# Mutating an antibody against a Streptococcus suis DUF1366 protein

The target is a DUF1366 domain-containing protein from Streptococcus suis, or possibly one domain of it: MDFIYASKSLDYHLDGSPKHTRLVLTDEQGSQIICLLPSDSINKTNEELVKEGSDWIYNNFFPKRAENEKFGIVDKKIAELDEVTLEMKKLTHENREMLRMVTTIVNSIIMPPEEEEEGAIEDEEPTEEVN

The starting binder is an antibody Fv: VH: EVQLQQSGPELVKPGASVKVSCKASGYTIIDAYTYWVKQSHGKSLEWIGYIDALDGEISYNQKFKGKATLTVDKSSSTAFMHLNSLTSEDSAVYYCARSQPNEPKGMDYWGQGTSVTVSS VL: DIVLTQSPASLAVSLGQRATISCKASQSVTNGDIKLLNWYQQKPGQPPKLLIYAASNLGSAIPARFSGSGSGTDFTLNIHPVQEEDAATYYCQQSRSQPLTFGGGTKLEIK

This is the structural model for those sequences.
């Protein structure tokens, strides 16, 4: 999703000290989203602000999705590591042992976050909590 | 134009609760800090607290912690103050007011006030 | 808590004359260069109205006969020339530290 820089201003605490950078981004349809960035971001370029604001939107409007995408990235990296590990074990085991570590594969499918972790293999969580 | 429209007068018995509303028009409530201020009859003004509807930050005067609860309904652009366990000392006019976060300009717009009277 | 002491508690001023209202803070209400002291006018049956912010800046649509000055702990509101519609109670208010506090008020009457 592409956002366009619209404006920035500095918000202040009641005592006049800087609170945050209020960044306004617009989408292609003119909808506005207000991003609350650190106060020192006021000095950044518009391009830096669009990037920082887009990251803020991702992390703040989709916190479960952002966590699940981190877990999805971790799960994909674990699955990649499991694939690489399986490939390395396959290569090592095509010399010695083979891919019988079902727990590695099962870990790549195991339930994410809260409900199933105790009853499941420890290494992965399901992605069903992605928004 | 900027307006803050408060709910009407409340006459209640000791121990009751009231919820005062403050509807913002001419701006959206997430663009400002909303303050609540108490004025007892013939006396000065007391700051109750404020709410930043954009990030959800709330700050209370310690004197009013436990007495007042500040909330916002962003969809209706309305701030609320809930007062619990009312006593005669809570009888006052209550104001909402706003300030703009991008400049320390004080409380530039005020509601009309809501009279709360607690009588046995 | 920062206590704001206003003086006088009341005054009566003839039309066209100068009204001077003092506000003394128990601690500095300055944060760097920012003077976190505001003045409000309140007429009977009405909410307060912002007159002066940051010690000396006029609020929106406030007549130039109102002026503010001061720094640190000592602040002054001046009204010159005083007009009939200036009969009201005036409050100073600080934002330097929480809780925000108001002065006790100064009632201005027109002779």
């Amino acid at each position: 999703m592409d956002f366009i820089y619209a404006s920035k201003s500095l918000d202040y605490h009641l005592d006049g000290s800087p609170k945050h950078t209020r960044l306004v981004l617009t989408d292609e349809q003119g909808s506005q989203i207000i991003c609350l960035l650190p106060s020192d971001s006021i000095n950044k370029t518009n391009e830096e602000l669009v990037k920082e604001g887009s990251d803020w939107i991702y992390n703040n409007f989709f916190p479960k999705r952002a966590e699940n995408e981190k877990f999805g990235i971790v799960d994909k990296k674990i699955a990649e590591l499991d694939e690489v590990t399986l490939e390395m074990k396959k290569l090592t085991h095509e010399n010695r042992e083979m891919l019988r570590m079902v727990t590695t594969i099962v870990n790549s499918i195991i339930m994410p976050p809260e409900e199933e972790e105790e009853g499941a293999i420890e290494d992965e969580e399901p992605t069903e909590e992605v928004n | 134009e900027v307006q803050l429209q408060q709910s009407g007068p409340e006459l209640v018995k000791p121990g009751a609760s009231v919820k005062v509303s403050c509807k913002a028009s001419g701006y959206t409530i997430i663009d400002a800090y909303t303050y609540w201020v108490k004025q007892s009859h013939g006396k000065s003004l007391e700051w109750i607290g404020y709410i930043d509807a954009l990030d959800g930050e709330i700050s209370y005067n310690q004197k009013f912690k436990g007495k007042a609860t500040l909330t916002v309904d962003k969809s209706s652009s309305t701030a609320f103050m809930h007062l619990n366990s009312l006593t005669s000392e809570d009888s006052a006019v209550y104001y909402c007011a706003r300030s703009q976060p991008n400049e320390p300009k004080g409380m530039d717009y005020w509601g009309q006030g809501t009279s709360v009277t607690v009588s046995s | 808590d920062i206590v704001l002491t206003q003086s006088p508690a009341s005054l009566a001023v003839s039309l066209g004359q100068r009204a001077t209202i003092s506000c003394k803070a128990s601690q500095s209400v300055t944060n760097g260069d920012i003077k976190l002291l505001n003045w409000y006018q309140q007429k009977p049956g009405q909410p307060p109205k912002l007159l002066i912010y940051a010690a000396s800046n006029l609020g929106s649509a406030i007549p130039a006969r109102f002026s503010g000055s001061g720094s640190g702990t000592d602040f002054t509101l001046n009204i010159h020339p005083v007009q009939e519609e200036d009969a009201a109670t005036y409050y100073c208010q600080q934002s330097r530290s929480q809780p925000l506090t108001f002065g006790g008020g100064t009632k201005l009457e027109i002779k």

The site comprises target strand residues L10, D11, Y12, K19, H20, R22, I34 and L36, and a loop running from H13 to S17. Antibody residues are marked heavy or light and numbered sequentially along each chain, while unmarked residues belong to the target. Each mutant is built on and compared with the parent sequence, the best design so far. All structures and binding effects here are computed, not measured.

## Heavy P101→W

Heavy P101, in CDR-H3, rests against D11 and forms a backbone-to-backbone hydrogen bond with Y12. What does tryptophan do here?

The mutant is predicted to bind far worse and is dropped. No reliable pose emerges, perhaps because the broad, rigid indole cannot fit where the backbones meet.

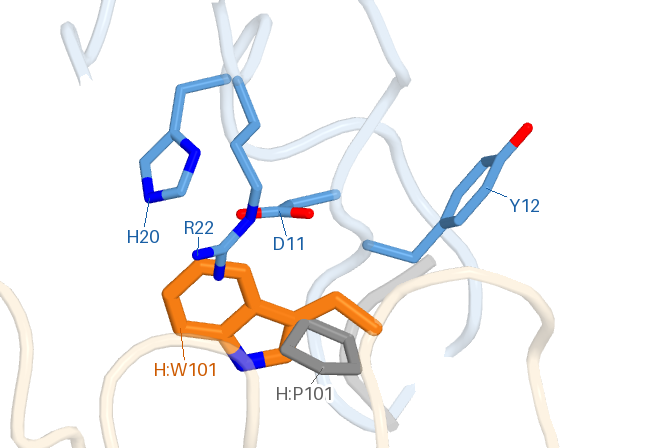
Heavy P101→W near target D11, Y12 and R22, with the old side chain gray, the new one orange and target residues blue. These views use one predicted model apiece and draw its polar contacts as dashes; the description keeps to bonds found in a majority of the models.

## Heavy D55→S/P101→R

Heavy D55, in CDR-H2, forms a salt bridge with K19, and heavy P101 lies against D11. How do serine and arginine compare?

Predicted binding is improved, and this becomes the parent sequence. Heavy R101 keeps the packing and backbone bond and adds a salt bridge to D11, though it sits near the like-charged R22. Heavy S55 only grazes K19, H20 and L36, while heavy L54 gains contact with R22. The new bridge may offset the lost one, but neither mutation is tested alone.

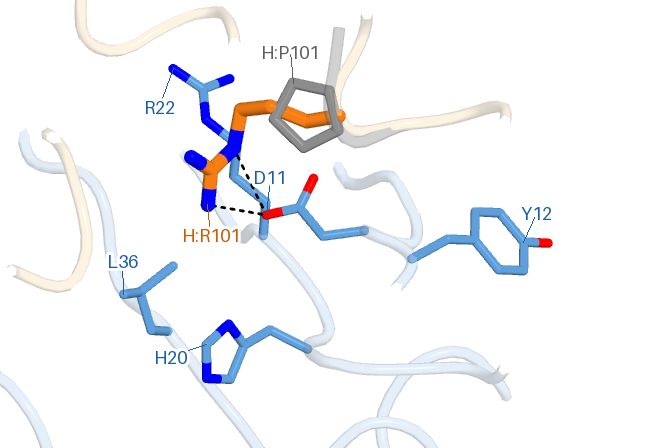
Heavy P101→R beside target D11, Y12 and R22.

## Heavy E103→V/light N31→H

Heavy E103, in CDR-H3, brushes Y12, and light N31, in CDR-L1, hydrogen-bonds to the D15 backbone. What follows from replacing both?

The modelled interaction gets much weaker, so the parent sequence stays. Heavy V103 still brushes Y12 and light H31 hydrogen-bonds to D15. However, heavy D31 loses its salt bridge to R22, and light I34 leaves G16. These indirect losses may explain the drop.

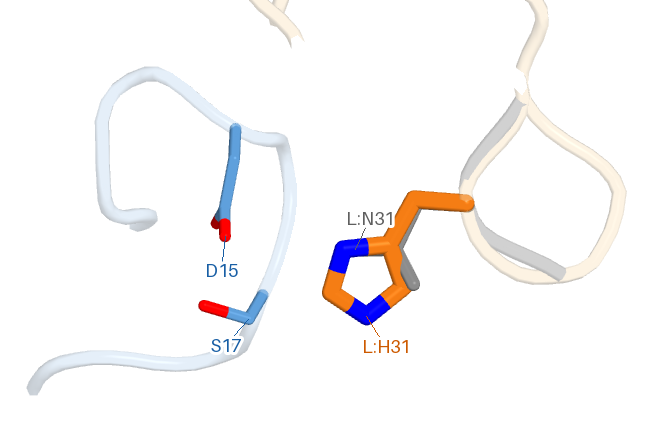
Light N31→H beside target D15 and S17.

## Heavy S55→R

Heavy S55 makes only glancing contact with K19, H20 and L36. How does a longer, charged side chain fare?

This mutant is expected to be a far weaker binder and is discarded. It has no dependable pose. Arginine probably repels K19 and may compete for the antibody's nearby acidic groups.

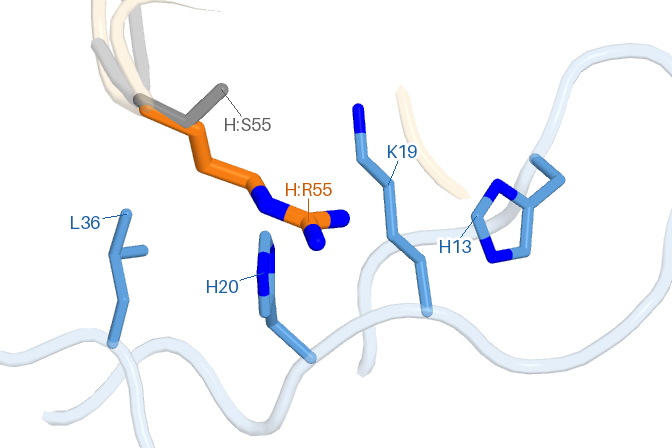
Heavy S55→R near target K19, H20 and L36.

## Heavy Y33→S/E57→R

Heavy Y33, in CDR-H1, bonds to the Y12 backbone and packs against L14. Heavy E57, in CDR-H2, forms a salt bridge with K19. What happens with serine and arginine?

Predicted binding is sharply reduced, and neither mutation is kept. The complex cannot be modelled with confidence. Losing the aromatic ring or placing a positive charge near K19 could each be responsible.

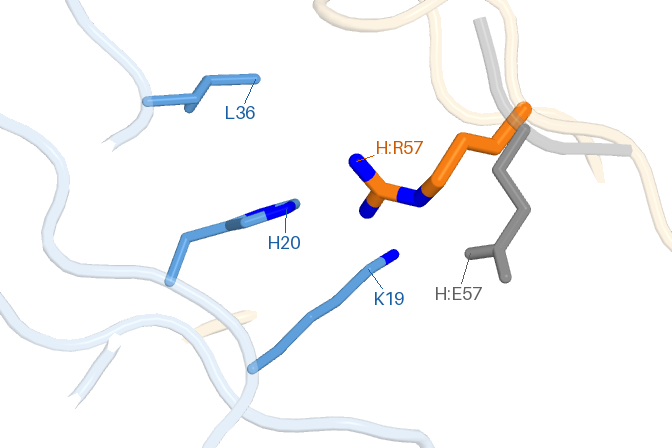
Heavy E57→R near target K19, H20 and L36.

## Heavy R101→L

Heavy R101 packs and forms a salt bridge with D11, bonds to the Y12 backbone and lies close to R22. What does an uncharged leucine change?

The mutant is predicted to bind more tightly and becomes the parent sequence. Leucine retains the packing and backbone bond. The pose shifts: heavy I30 gains a backbone hydrogen bond to R22, heavy Y33 bonds to K19, and heavy L54 leaves R22. Relieving repulsion from R22 plausibly outweighs the lost bridge, especially since pairing charges carries a cost in shedding water.

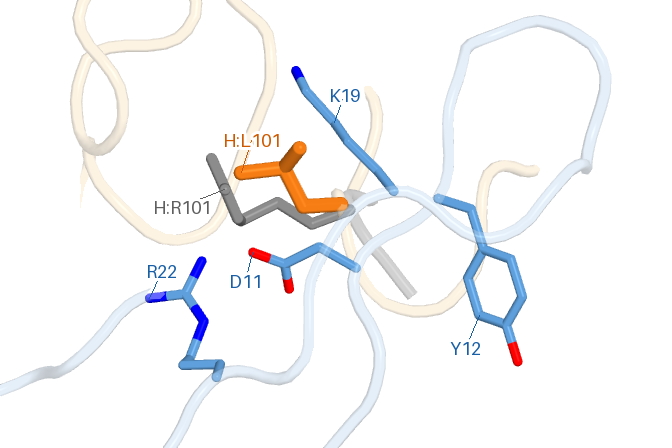
Heavy R101→L among target D11, Y12, K19 and R22.

## Heavy D31→G/L101→T

Heavy D31, in CDR-H1, forms a salt bridge with R22, while heavy L101 leans on D11. How do smaller residues perform?

The modelled interaction gets weaker, and the mutant is set aside. Heavy T101 keeps leucine's contacts and adds hydrogen bonds to D11 and R22, and heavy L54 returns to R22. But heavy G31 hardly reaches that arginine, and heavy I30 loses its bond to it. The gains apparently fail to cover these losses.

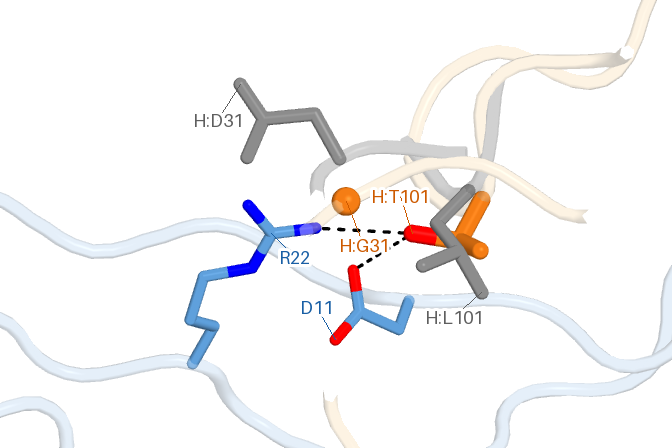
Heavy D31→G/L101→T beside target D11 and R22.

## Heavy D31→N/light N31→V

Heavy D31 pairs with R22, and light N31 bonds to the D15 backbone. What comes of a neutral amide and a valine?

This mutant is predicted to bind worse, leaving the parent sequence in place. Heavy N31 hydrogen-bonds to R22 without the charge attraction. Light V31 makes no lasting contact, and light I34 comes off G16. Either weakened patch could account for the result.

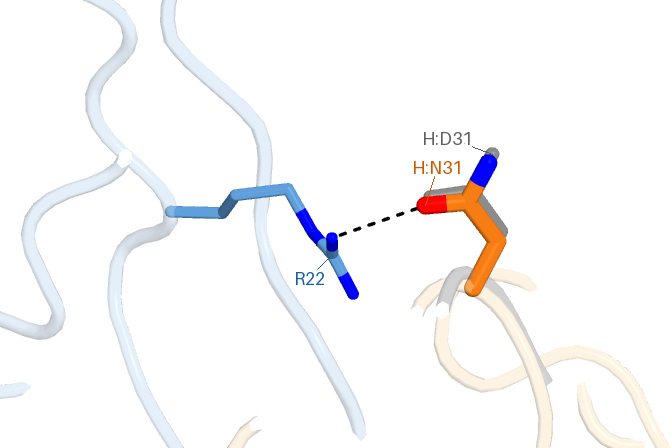
Heavy D31→N beside target R22.

## Heavy Y33→R/L54→N

Heavy Y33 touches Y12, L14 and K19, and heavy L54, in CDR-H2, packs against target I34 and L36. What if both become more polar?

Predicted binding is greatly reduced, and the pair is dropped. No trustworthy pose is found. Arginine likely clashes electrostatically with K19, and asparagine offers little to a hydrophobic patch.

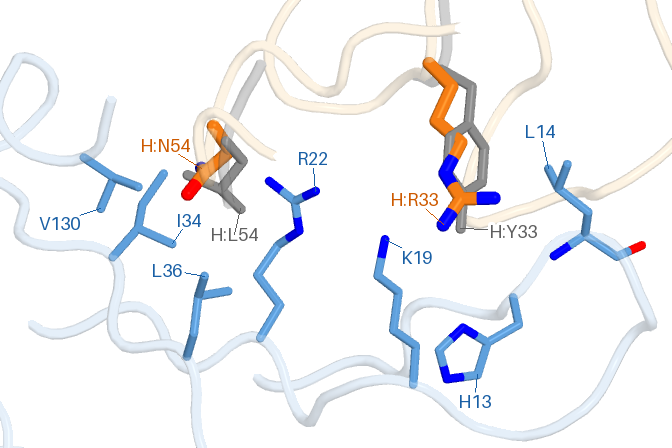
Heavy Y33→R/L54→N near target L14, K19, I34 and L36.

## Heavy L54→W/light N31→K

Heavy L54 covers target I34 and L36, and light N31 bonds to the D15 backbone. What do larger side chains bring?

Predicted binding is essentially unchanged, so the parent sequence stays. Heavy W54 keeps the packing and hydrogen-bonds to the target I34 backbone, while heavy I30 also meets that residue. Light K31 trades the bond to the D15 backbone for packing and a salt bridge with D15. Both mutations may be neutral, or their effects may cancel.

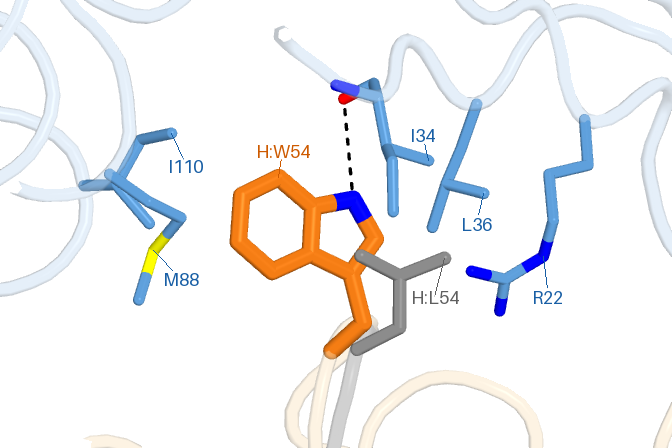
Heavy L54→W beside target R22, I34 and L36.

## Heavy S55→W/light N31→K

Heavy S55 skims K19, H20 and L36, and light N31 holds the D15 backbone. How does the lysine fare with tryptophan at this position?

The mutant is predicted to bind more weakly and is not kept. Heavy W55 packs on target L36, and light K31 again bridges to D15. Comparison with the previous mutant suggests that tryptophan suits heavy position 55 less than 54, though the contacts do not show why.

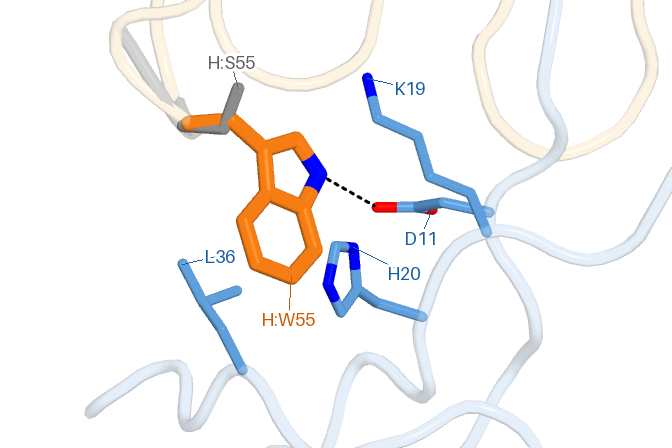
Heavy S55→W near target K19, H20 and L36.

## Heavy T28→D/S99→T

Neither heavy T28, in CDR-H1, nor heavy S99, in CDR-H3, steadily touches the target. What is the effect of mutating them?

This mutant is expected to be a stronger binder and becomes the parent sequence. Heavy D28 remains out of steady contact, and heavy T99 just reaches L14. The contacts explain little, although an effect on loop shape or overall charge is possible.

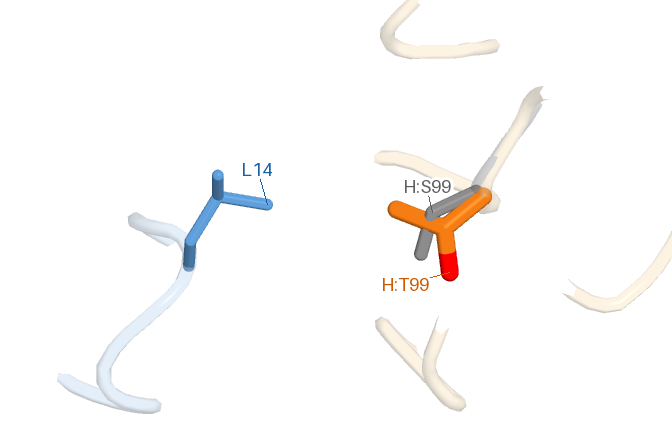
Heavy S99→T near target L14.

## Heavy Y33→F/N102→R

Heavy Y33 packs against Y12 and L14 and hydrogen-bonds to K19 and the Y12 backbone. Heavy N102, in CDR-H3, grazes L10, D11 and Y12. How do phenylalanine and arginine compare?

Predicted binding is reduced, and both mutations are dropped. Heavy F33 retains only the L14 packing, while heavy R102 stays peripheral. The missing hydroxyl is the likelier cause, though it is not isolated.

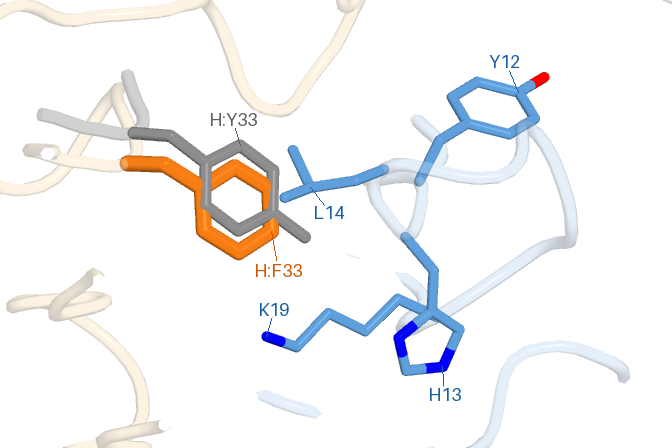
Heavy Y33→F among target Y12, L14 and K19.

## Heavy L54→K

Heavy L54 sits on target I34 and L36. What does lysine do there?

The modelled interaction gets far weaker, and the leucine stays. The mutant yields no convincing pose. Burying a positive charge on a hydrophobic patch near R22 is probably costly.

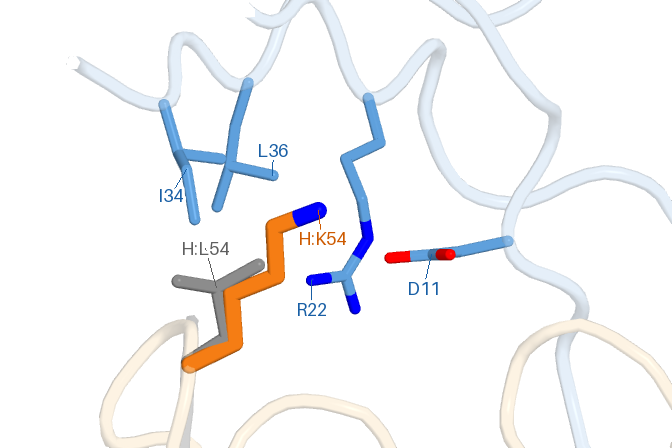
Heavy L54→K near target R22, I34 and L36.

## Light L36→A/R96→P

Light L36, in CDR-L1, packs against D15. Light R96, in CDR-L3, initially forms a salt bridge with D15 but by now scarcely reaches it. What do alanine and proline change?

The mutant is predicted to bind worse and is discarded. Light A36 loses contact, light P96 remains marginal, and light N31 loses its bond to the D15 backbone. The light chain's hold on this loop seems to loosen.

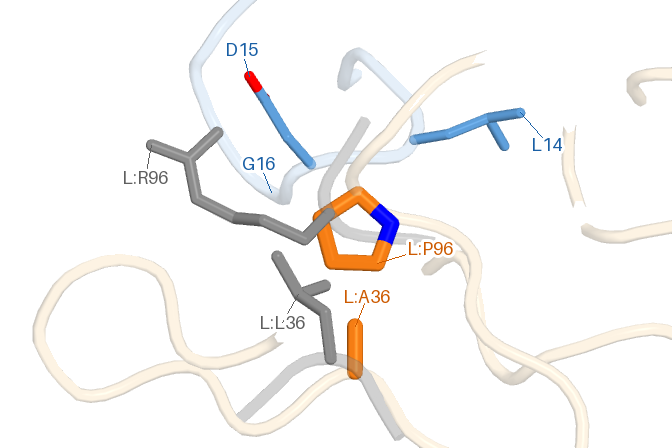
Light L36→A/R96→P near target L14, D15 and G16.

## Heavy D52→S/S55→G

Heavy D52, in CDR-H2, forms a salt bridge with K19, which heavy S55 only brushes. What follows from shortening both?

Predicted binding is strongly reduced, so the parent sequence stays. Neither new residue holds a contact, the pose shifts, and heavy I30 loses its bond to R22. The lost salt bridge is a likely cause, although glycine may also loosen the loop.

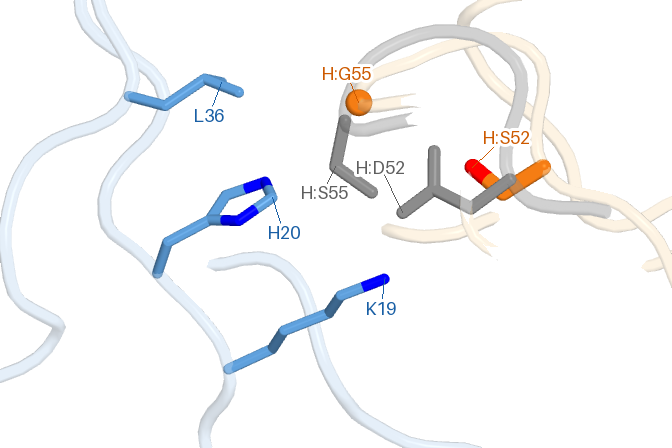
Heavy D52→S/S55→G near target K19, H20 and L36.

## The resulting antibody

The best design carries heavy T28→D/D55→S/S99→T/P101→L: VH: EVQLQQSGPELVKPGASVKVSCKASGYDIIDAYTYWVKQSHGKSLEWIGYIDALSGEISYNQKFKGKATLTVDKSSSTAFMHLNSLTSEDSAVYYCARTQLNEPKGMDYWGQGTSVTVSS VL: DIVLTQSPASLAVSLGQRATISCKASQSVTNGDIKLLNWYQQKPGQPPKLLIYAASNLGSAIPARFSGSGSGTDFTLNIHPVQEEDAATYYCQQSRSQPLTFGGGTKLEIK

It is predicted to bind far better than the starting antibody, with a confidently modelled interface.

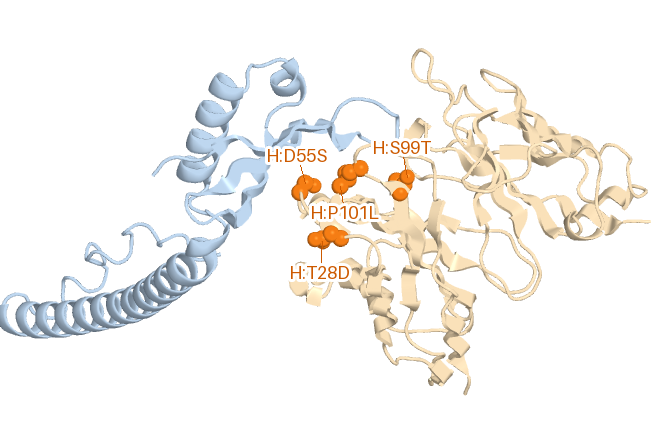
The final complex, with the target pale blue, the antibody pale orange and side chains that differ from the start as orange spheres.

## What this target wants

The predictions favor acidic side chains at heavy 52 and 57 facing K19, and at heavy 31 facing R22. They favor tyrosine at heavy 33, whose ring packs on Y12 and L14 while its hydroxyl forms hydrogen bonds. Heavy Y35, heavy Y50 and light L100 also surround L14, though they go untested. Light N31 and light L36 hold D15. Much of this evidence comes from paired mutations, so individual contributions remain uncertain.

Heavy 54 does best with a hydrophobic residue over target I34 and L36, and heavy 55 with serine. At heavy 101, where the backbone pairs with Y12, the moderately sized, uncharged leucine is preferred. Heavy D28 and T99 help together, for unclear reasons.

The predictions argue against positive charge in CDR-H2 near K19 and R22, tryptophan at heavy 101, and trimming the side chains that hold D15.